Mutating a minibinder against an AMP-binding enzyme

The target is an AMP-binding enzyme from Actinomycetes, possibly a single domain of it.

Target sequence: MDEVVSVSGQLVSLTEVRDTLLSHPFVAEADVCERADPRLGRSLAAAVVLGPGLTGDAALARDLLDAVREVLGGLARPRALGFVDRFAADLSPRARREALAVLLAGAGEEPLHLTWEQVIAAARP

Starting binder sequence: MPPSPKYTKEEIDRRFQRIQRQLKRDIFAFFAPDGPVSRRERRRMLRKLKEYRRRMEELIPQMPDPEGERRFRIVARNFRYAARAVRAKRVR

Predicted starting complex, target first:
């Protein structure tokens, strides 16, 4: 089921944002969530897992997020991105997104580098 | 006179997605092992990237939907990052 959120009054499909991120040849997995945003109140944030042997940096993060803007428009562009070493099945997709929203809530233009263990820890009440 | 689309949007989407899956599989296999690759392996991967790009570029003008065409052009642009990374891989 396609998950749709309202960003500044415009409906944005999280599945389309995720699929745009996945279209990059280095991206193995992607997730998108809504987060609290110090400037906008709420905004989108992205998390990606890169393929084996590939590393992320600020330039790649910018290119990934800018591709979303080019395909889906500026409101769909996530305002933060985290590179995560892996996703695993010990969280549901919903629990994963909620944990990522917590971890990325204060993130700015520099990408974060996260481990799955950090995501698990953020998912705990 | 521009050529008429040969295929439906859905057919073009499927062909593009197949190329993307093949490309990603090959990229991940190329980068997964630690250590350097042979010069032959790197050359072969660069040839594969050129062929994947050519196949995508042949499909782009056949996409009947302008928003779909723009999306495909952005995806095809990412081949530059893959080629750069392959060229930078250490060789033995």
């Amino acid at each position: 089921m396609d998950e749709v959120v309202s960003v500044s009054g415009q409906l944005v499909s999280l599945t389309e944002v995720r699929d745009t991120l996945l279209s990059h040849p280095f991206v193995a997995e992607a997730d998108v969530c809504e987060r609290a945003d110090p400037r906008l109140g709420r905004s989108l944030a992205a998390a990606v897992v890169l393929g084996p042997g590939l590393t992320g940096d600020a330039a790649l993060a910018r290119d990934l997020l800018d591709a979303v803007r080019e395909v889906l428009g500026g409101l769909a562009r996530p305002r933060a991105l985290g590179f995560v070493d892996r996703f695993a099945a010990d969280l549901s997709p919903r629990a994963r997104r909620e944990a990522l929203a917590v971890l990325l809530a204060g993130a700015g233009e520099e990408p974060l580098h996260l481990t799955w263990e950090q995501v698990i820890a953020a998912a705990r009440p | 006179m521009p050529p008429s689309p040969k295929y439906t949007k859905e057919e073009i989407d499927r062909r593009f997605q197949r190329i993307q899956r093949q490309l990603k599989r090959d990229i991940f296999a190329f980068f997964a092992p630690d250590g350097p690759v042979s010069r032959r392996e790197r050359r072969r991967m660069l040839r594969k990237l050129k062929e994947y790009r050519r196949r995508m570029e042949e499909l782009i003008p056949q996409m009947p939907d302008p928003e779909g065409e723009r999306r495909f052009r952005i995806v095809a642009r990412n081949f530059r990052y893959a080629a750069r990374a392959v060229r930078a891989k250490r060789v033995r």

All structures and binding changes described here were predicted by computation, and none was observed in an experiment.

Round 1 made the binder mutations F28L and Y81W. Phe28, in the first helix, had rested against the target's Phe26, Ala28, Gly51, Pro52 and Leu54, while Tyr81, in the third, hydrogen-bonded to target Asp63. The pair was predicted to be damaging, so the starting design was kept. Tryptophan retained the bond and reached more of the target, but leucine only grazed its patch. Losing the broad phenylalanine ring probably cost more than tryptophan could repay.

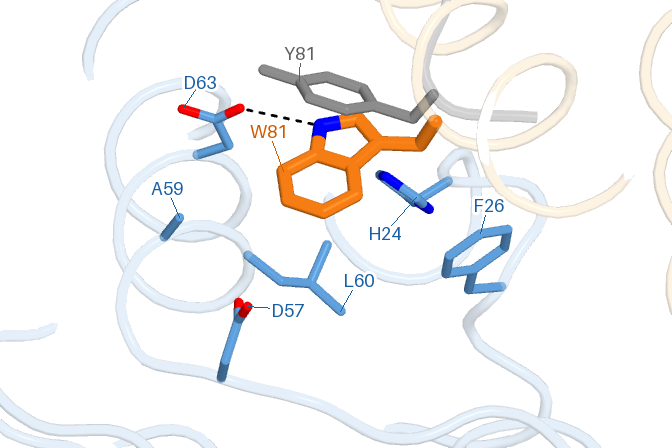
Y81W beside target His24, Phe26, Leu60 and Asp63, with the old side chain gray, the new one orange and target residues blue. Each close-up shows one of several predicted models, with close polar atoms joined by dashes; the description keeps to bonds found in a majority of the models.

Round 2 combined I27L and N78L. Ile27 had touched the target's Phe26, and Asn78 its His24 and Pro25. These mutations were predicted to be damaging. Both leucines kept those contacts, and Leu27 added target Pro25, so the contacts do not explain the result.

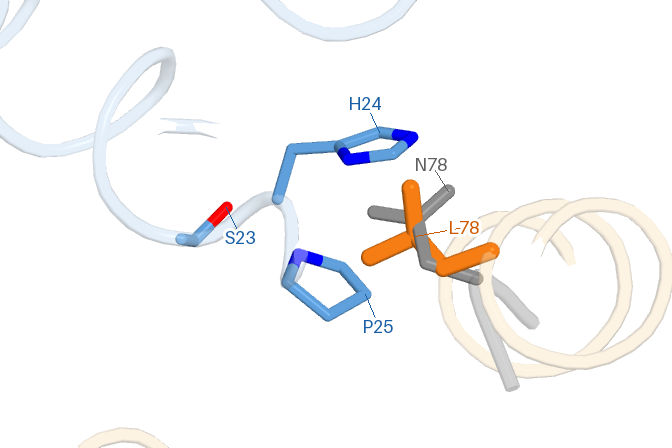
N78L with target Ser23, His24 and Pro25.

In round 3, I27M and Y81H changed the residues meeting target Phe26 and Asp63, respectively. They were predicted to be tolerated, but with no gain they were not kept. Methionine stayed against Phe26, while histidine left Asp63 for the target's His24 and Phe26. A flexible nonpolar chain and a smaller ring apparently made adequate substitutes.

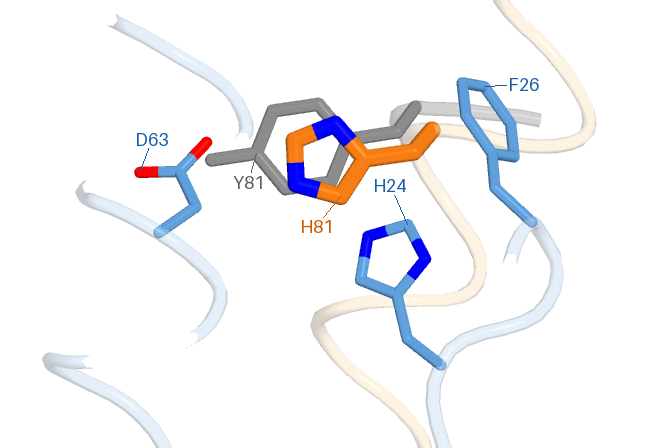
Y81H with target His24, Phe26 and Asp63.

Round 4 introduced L23F and I74Y, where Leu23 had lain against target Pro25 and Ile74 against target Glu70 and Val71. Enlarging both was predicted to be damaging. Phe23 found no new partner, and Tyr74 traded Glu70 for target Ala67. One or both rings may have fitted less well than the compact aliphatic chains.

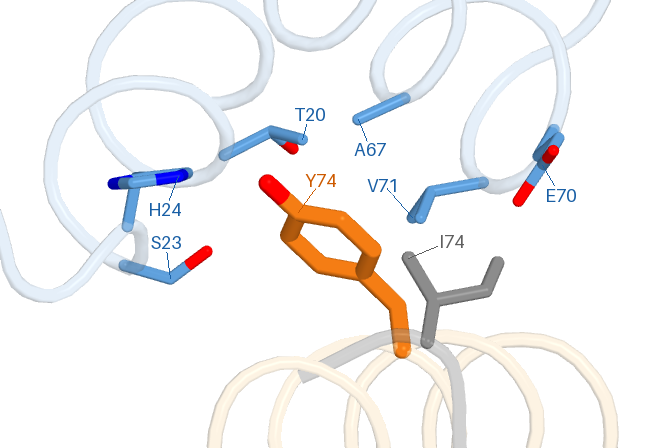
I74Y with target Ala67, Glu70 and Val71.

Round 5 tested K24M and R77A. Lys24 had hydrogen-bonded to the backbone of target Leu22 and Val27 and leaned on Pro25, while Arg77 formed a salt bridge with target Glu70. The change was predicted to be severely damaging, and the binder could no longer be placed reliably. Neither replacement can donate a side-chain hydrogen bond, so the likely cause was the removal of polar anchors from both helices at once.

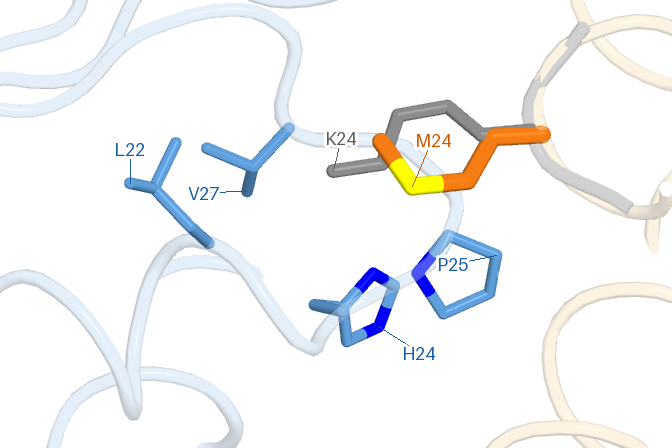
K24M with target Leu22, His24, Pro25 and Val27.

Round 6 paired K24S with Y81F, altering the lysine bonded to the target backbone and the tyrosine bonded to target Asp63. This was predicted to be damaging. Serine bonded to the backbone of target Pro25 instead, and phenylalanine touched Asp63 without a hydrogen bond. Serine was probably too short to do lysine's job, though its effect was not isolated.

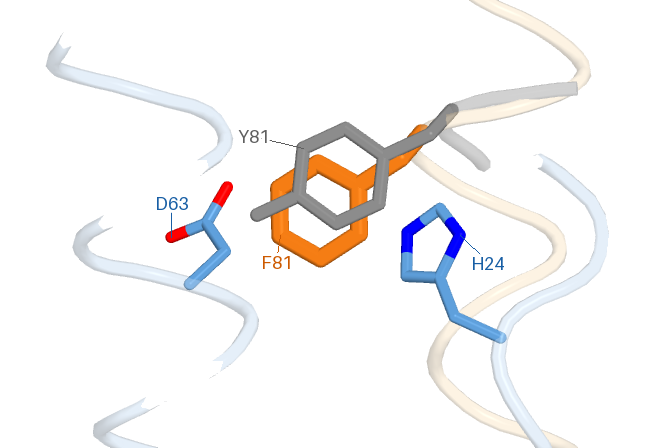
Y81F with target His24 and Asp63.

Round 7 brought K24R, at the same backbone-binding lysine, and V75I, at a valine that only brushed target Ser23. Both together were predicted to be tolerated, and the starting design remained the best so far. Arginine preserved the bonds to target Leu22 and Val27, and isoleucine sat more closely against Ser23. A long, positively charged donor seemed to suit position 24, as expected where backbone carbonyl oxygens are the partners.

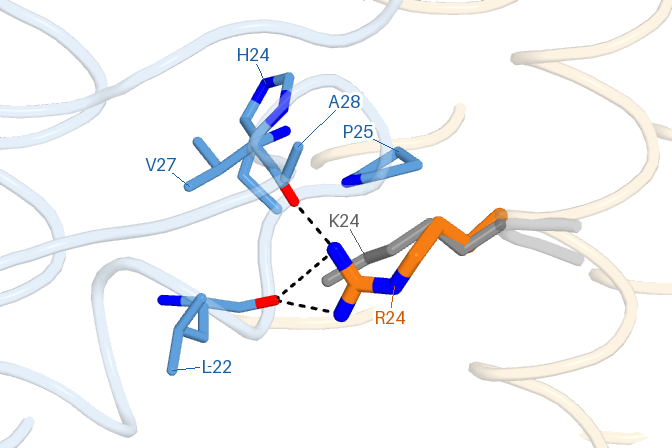
K24R with target Leu22, Pro25 and Val27.

In round 8, V75T and A85S put hydroxyl groups where Val75 had skimmed target Ser23 and Ala85 had touched target Phe26. The substitutions were predicted to be tolerated and were not retained. Threonine hydrogen-bonded to Ser23, and serine stayed against Phe26. The new bond may merely have replaced one to water.

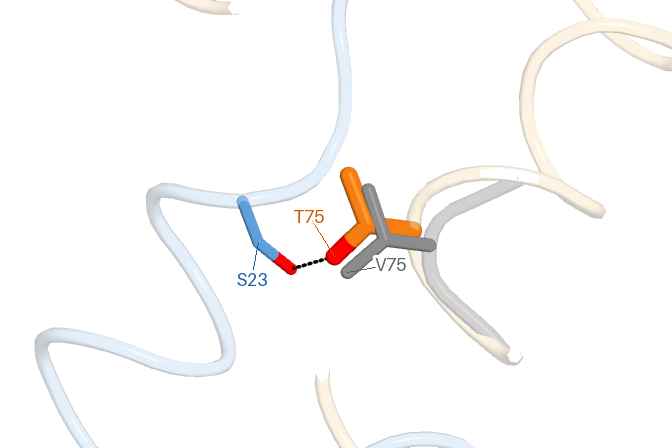
V75T with target Ser23.

Round 9 made A32L and I74F. Ala32 had contacted the target's Pro52, and Ile74 its Glu70 and Val71. The larger side chains were predicted to be damaging. Leu32 still reached only Pro52, while Phe74 exchanged both former partners for target Ala67. Together with round 4, this suggested that rings fit poorly at position 74, although each came with another mutation.

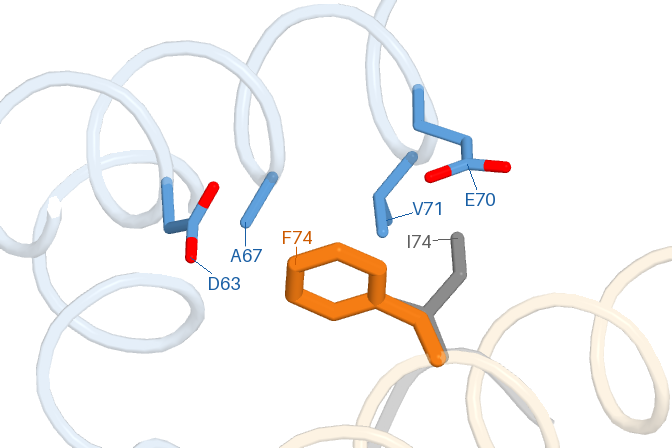
I74F with target Ala67, Glu70 and Val71.

Round 10 applied K24A to the lysine bonded to target Leu22 and Val27, and I27V to the isoleucine against target Phe26. Trimming them was predicted to be damaging. Valine kept Phe26 and added target Pro25, but alanine made only faint contact with Pro25. The missing backbone hydrogen bonds were the likelier cause.

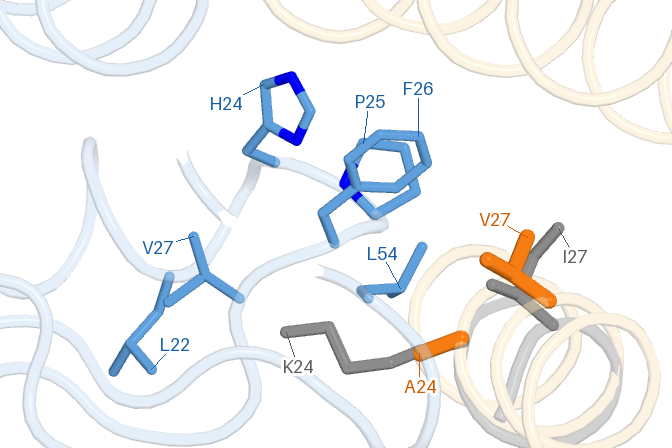
I27V and K24A with target Leu22, Pro25, Phe26 and Val27.

Round 11 tried M1G, at the binder's N-terminus, and Q17K, in its first helix. Neither original residue had touched the target consistently. The pair was predicted to be advantageous and was carried forward in the new best design so far. Gly1 remained free, while Lys17 came lightly against target Asp19. The binder's Gln20, Phe31 and Arg70 also gained contacts with target Ser23, Phe26 and Val71, respectively. Charge attraction or a small shift in pose may have helped, but the mutated residues' own contacts explained little.

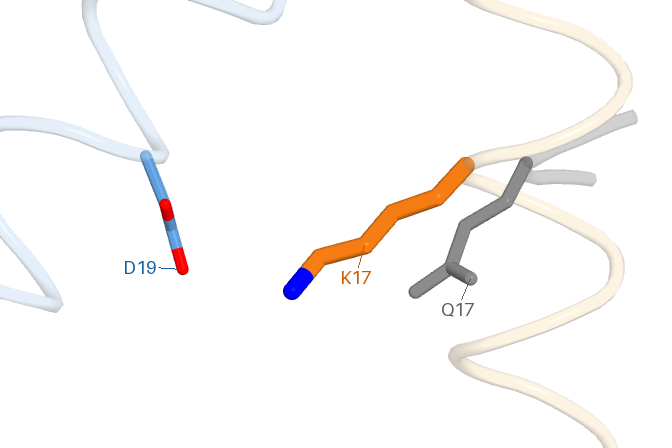
Q17K with target Asp19.

Round 12 built on that design with K17R and A85L. Lys17 had lain near target Asp19, and Ala85 against target Phe26. The combination was predicted to be damaging. Arg17 had no lasting contact, and Leu85 touched only Phe26. Elsewhere, binder Asn78 lost the hydrogen bonds it had by then formed with target Ser23, and binder Arg70 left target Val71. The bulkier leucine may have nudged the third helix out of position.

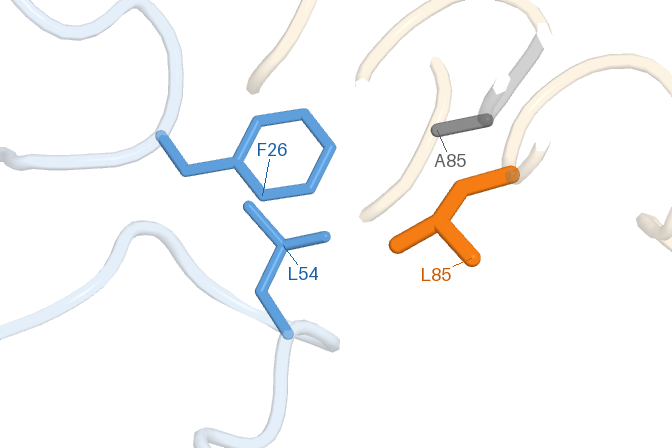
A85L with target Phe26 and Leu54.

Round 13 introduced I27N and Y81K. Ile27 had rested on target Phe26, and Tyr81 now lay against target His24, Phe26 and Leu60. These mutations were predicted to be severely damaging, leaving no dependable model of the complex. Putting an amide and a charge in place of nonpolar surface probably spoiled the packing around Phe26 from both helices.

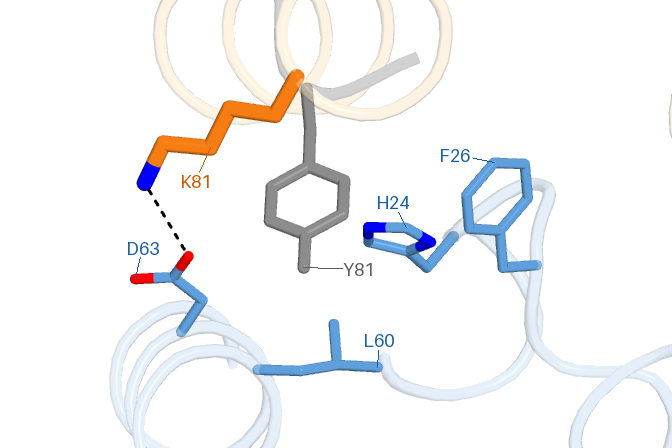
Y81K with target His24, Phe26, Leu60 and Asp63.

Round 14 combined Y81F, at that same tyrosine, with A85R, at the alanine beside target Phe26. The result was predicted to be advantageous, and both mutations joined M1G and Q17K in the best design so far. Phe81 nestled against the target's Phe26, Ala59, Leu60 and Asp63. Arg85 kept contact with Phe26 and formed a salt bridge with target Asp57. Arginine can offer a nonpolar stem to a ring and a charged tip to an acid, which may explain why this pair fared better than those with serine or leucine there. Y81F had been part of the damaging pair in round 6, so a mutation cannot be judged apart from its companions.

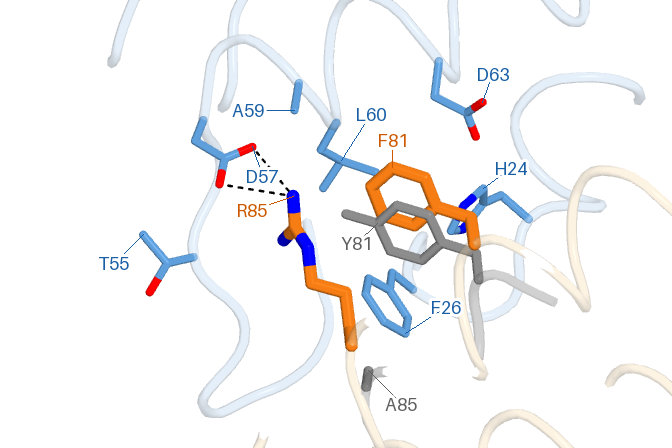
Y81F and A85R with target Phe26, Asp57, Ala59, Leu60 and Asp63.

Round 15 tested F28N and R77K on the updated design. Phe28 still covered the target patch from Phe26 to Leu54, while Arg77 now formed salt bridges with target Asp63 and Glu70 and lay along Asp66 and Ala67. The pair was predicted to be damaging. Asparagine retained only target Pro52, and lysine touched Asp63 without either salt bridge. Both losses plausibly mattered, and keeping the positive charge had not preserved arginine's interactions.

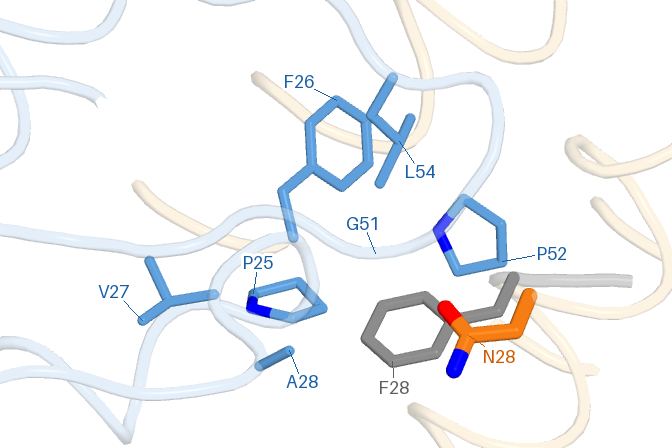
F28N with target Phe26, Ala28, Gly51, Pro52 and Leu54.

In round 16, R77L and F81H replaced the arginine bridging target Asp63 and Glu70 and the ring against target Phe26, Ala59, Leu60 and Asp63. This was predicted to be damaging. Leucine merely touched Glu70, and histidine hydrogen-bonded to Asp63 but gave up the nonpolar partners. Binder Arg84 picked up a salt bridge to Asp63, apparently without making up the loss. Since histidine had been tolerated in round 3, suspicion fell more on R77L, though the surrounding design had changed.

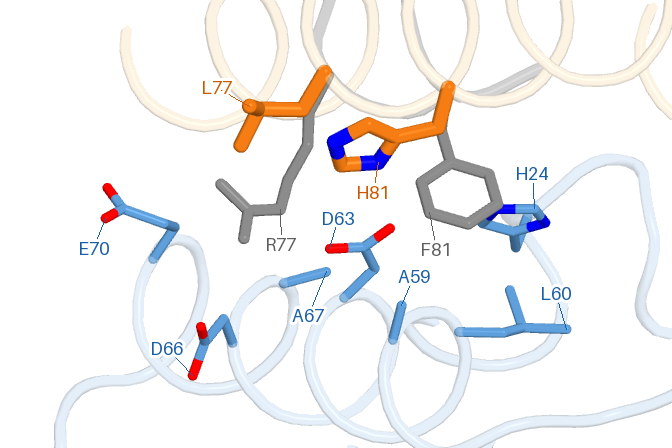
F81H and R77L with target Leu60, Asp63, Ala67 and Glu70.

Round 17 made K24D, at the lysine bonded to the target backbone, and F81Y, at the ring beside target Phe26 and Leu60. The mutations were predicted to be damaging. Tyrosine kept those neighbors and hydrogen-bonded to target Asp57, whereas aspartate only grazed target His24, Pro25 and Val27. A short, negatively charged side chain cannot donate bonds to carbonyl oxygens, making K24D the more probable cause.

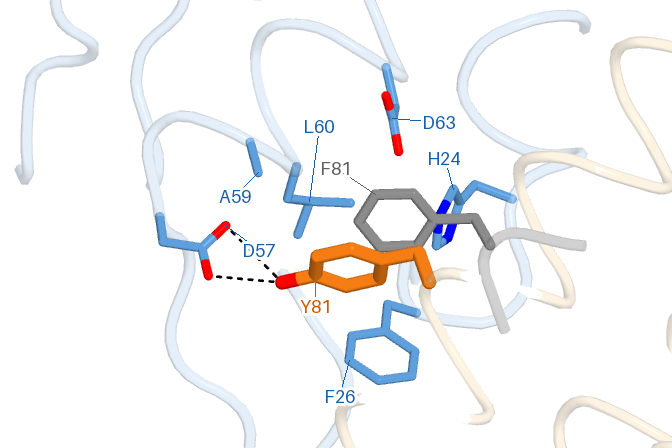
F81Y with target His24, Phe26, Asp57 and Leu60.

Round 18 paired R73L with N78G. Arg73 had formed a salt bridge with target Glu70, while Asn78 hydrogen-bonded to target Ser23 and touched His24 and Pro25. The pair was predicted to be tolerated but was not adopted. Both replacements made only slight contact. Meanwhile, binder Arg70 gained a salt bridge to target Glu16, and binder Phe81 and Ala82 reached target His24 and Pro25, respectively. The lost interactions were apparently dispensable or offset by these gains.

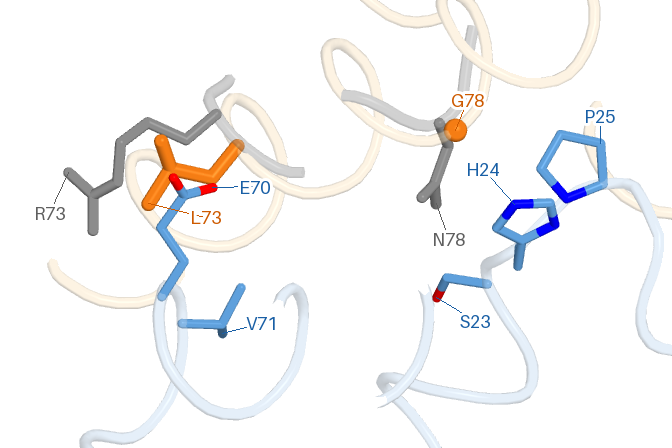
N78G and R73L with target Ser23, His24, Pro25 and Glu70.

Round 19 introduced K24L and I27W, where Lys24 had bonded to target Leu22 and Val27 and Ile27 had met target Phe26. The change was predicted to be severely damaging, and no trustworthy binding arrangement emerged. Leucine could not make the backbone bonds, and tryptophan may have crowded Phe26.

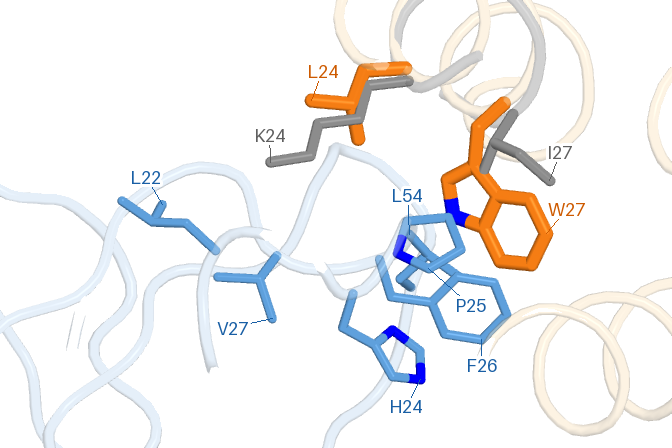
K24L and I27W laid onto the earlier design's pose, with target Leu22, Pro25, Phe26 and Val27.

The best design overall came from round 14 and carried M1G, Q17K, Y81F and A85R. It was predicted to bind better than the starting design, with a confidently modelled interface.

Final binder sequence: GPPSPKYTKEEIDRRFKRIQRQLKRDIFAFFAPDGPVSRRERRRMLRKLKEYRRRMEELIPQMPDPEGERRFRIVARNFRFAARRVRAKRVR

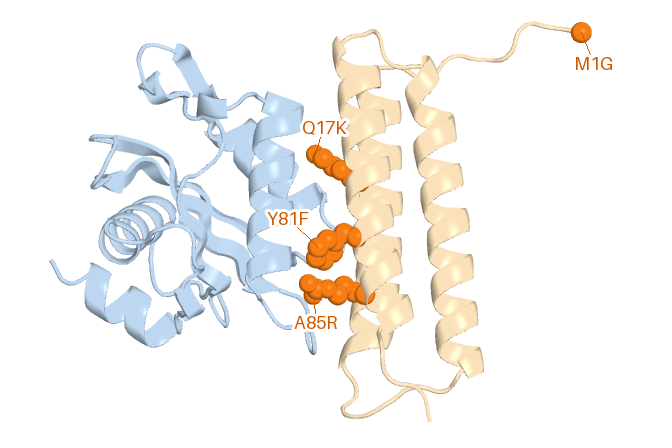
The whole final complex, with the target pale blue, the binder pale orange and the side chains that differ from the start as orange spheres.

The predictions favored a binder that surrounds the target's Pro25 and Phe26 with nonpolar side chains and secures that patch with positively charged ones. On the binder's first helix, they favored lysine or arginine at 24 to bond with the target backbone, a medium-sized nonpolar chain such as isoleucine or methionine at 27, and phenylalanine at 28 to reach target Pro52 and Leu54. On the third helix, they favored isoleucine at 74, arginine at 77 between target Asp63 and Glu70, and phenylalanine at 81 together with arginine at 85 to engage target Phe26, Leu60 and Asp57. Lys17, near target Asp19, belonged to an advantageous pair, while binder positions 73, 75 and 78 allowed some variation.

The predictions disfavored short, acidic or nonpolar residues at binder position 24, asparagine or tryptophan at 27, smaller residues at 28, rings at 74, replacing Arg77, and lysine at 81. Because mutations always came in pairs, these preferences remain inferences, best supported where several rounds agreed, as at position 24.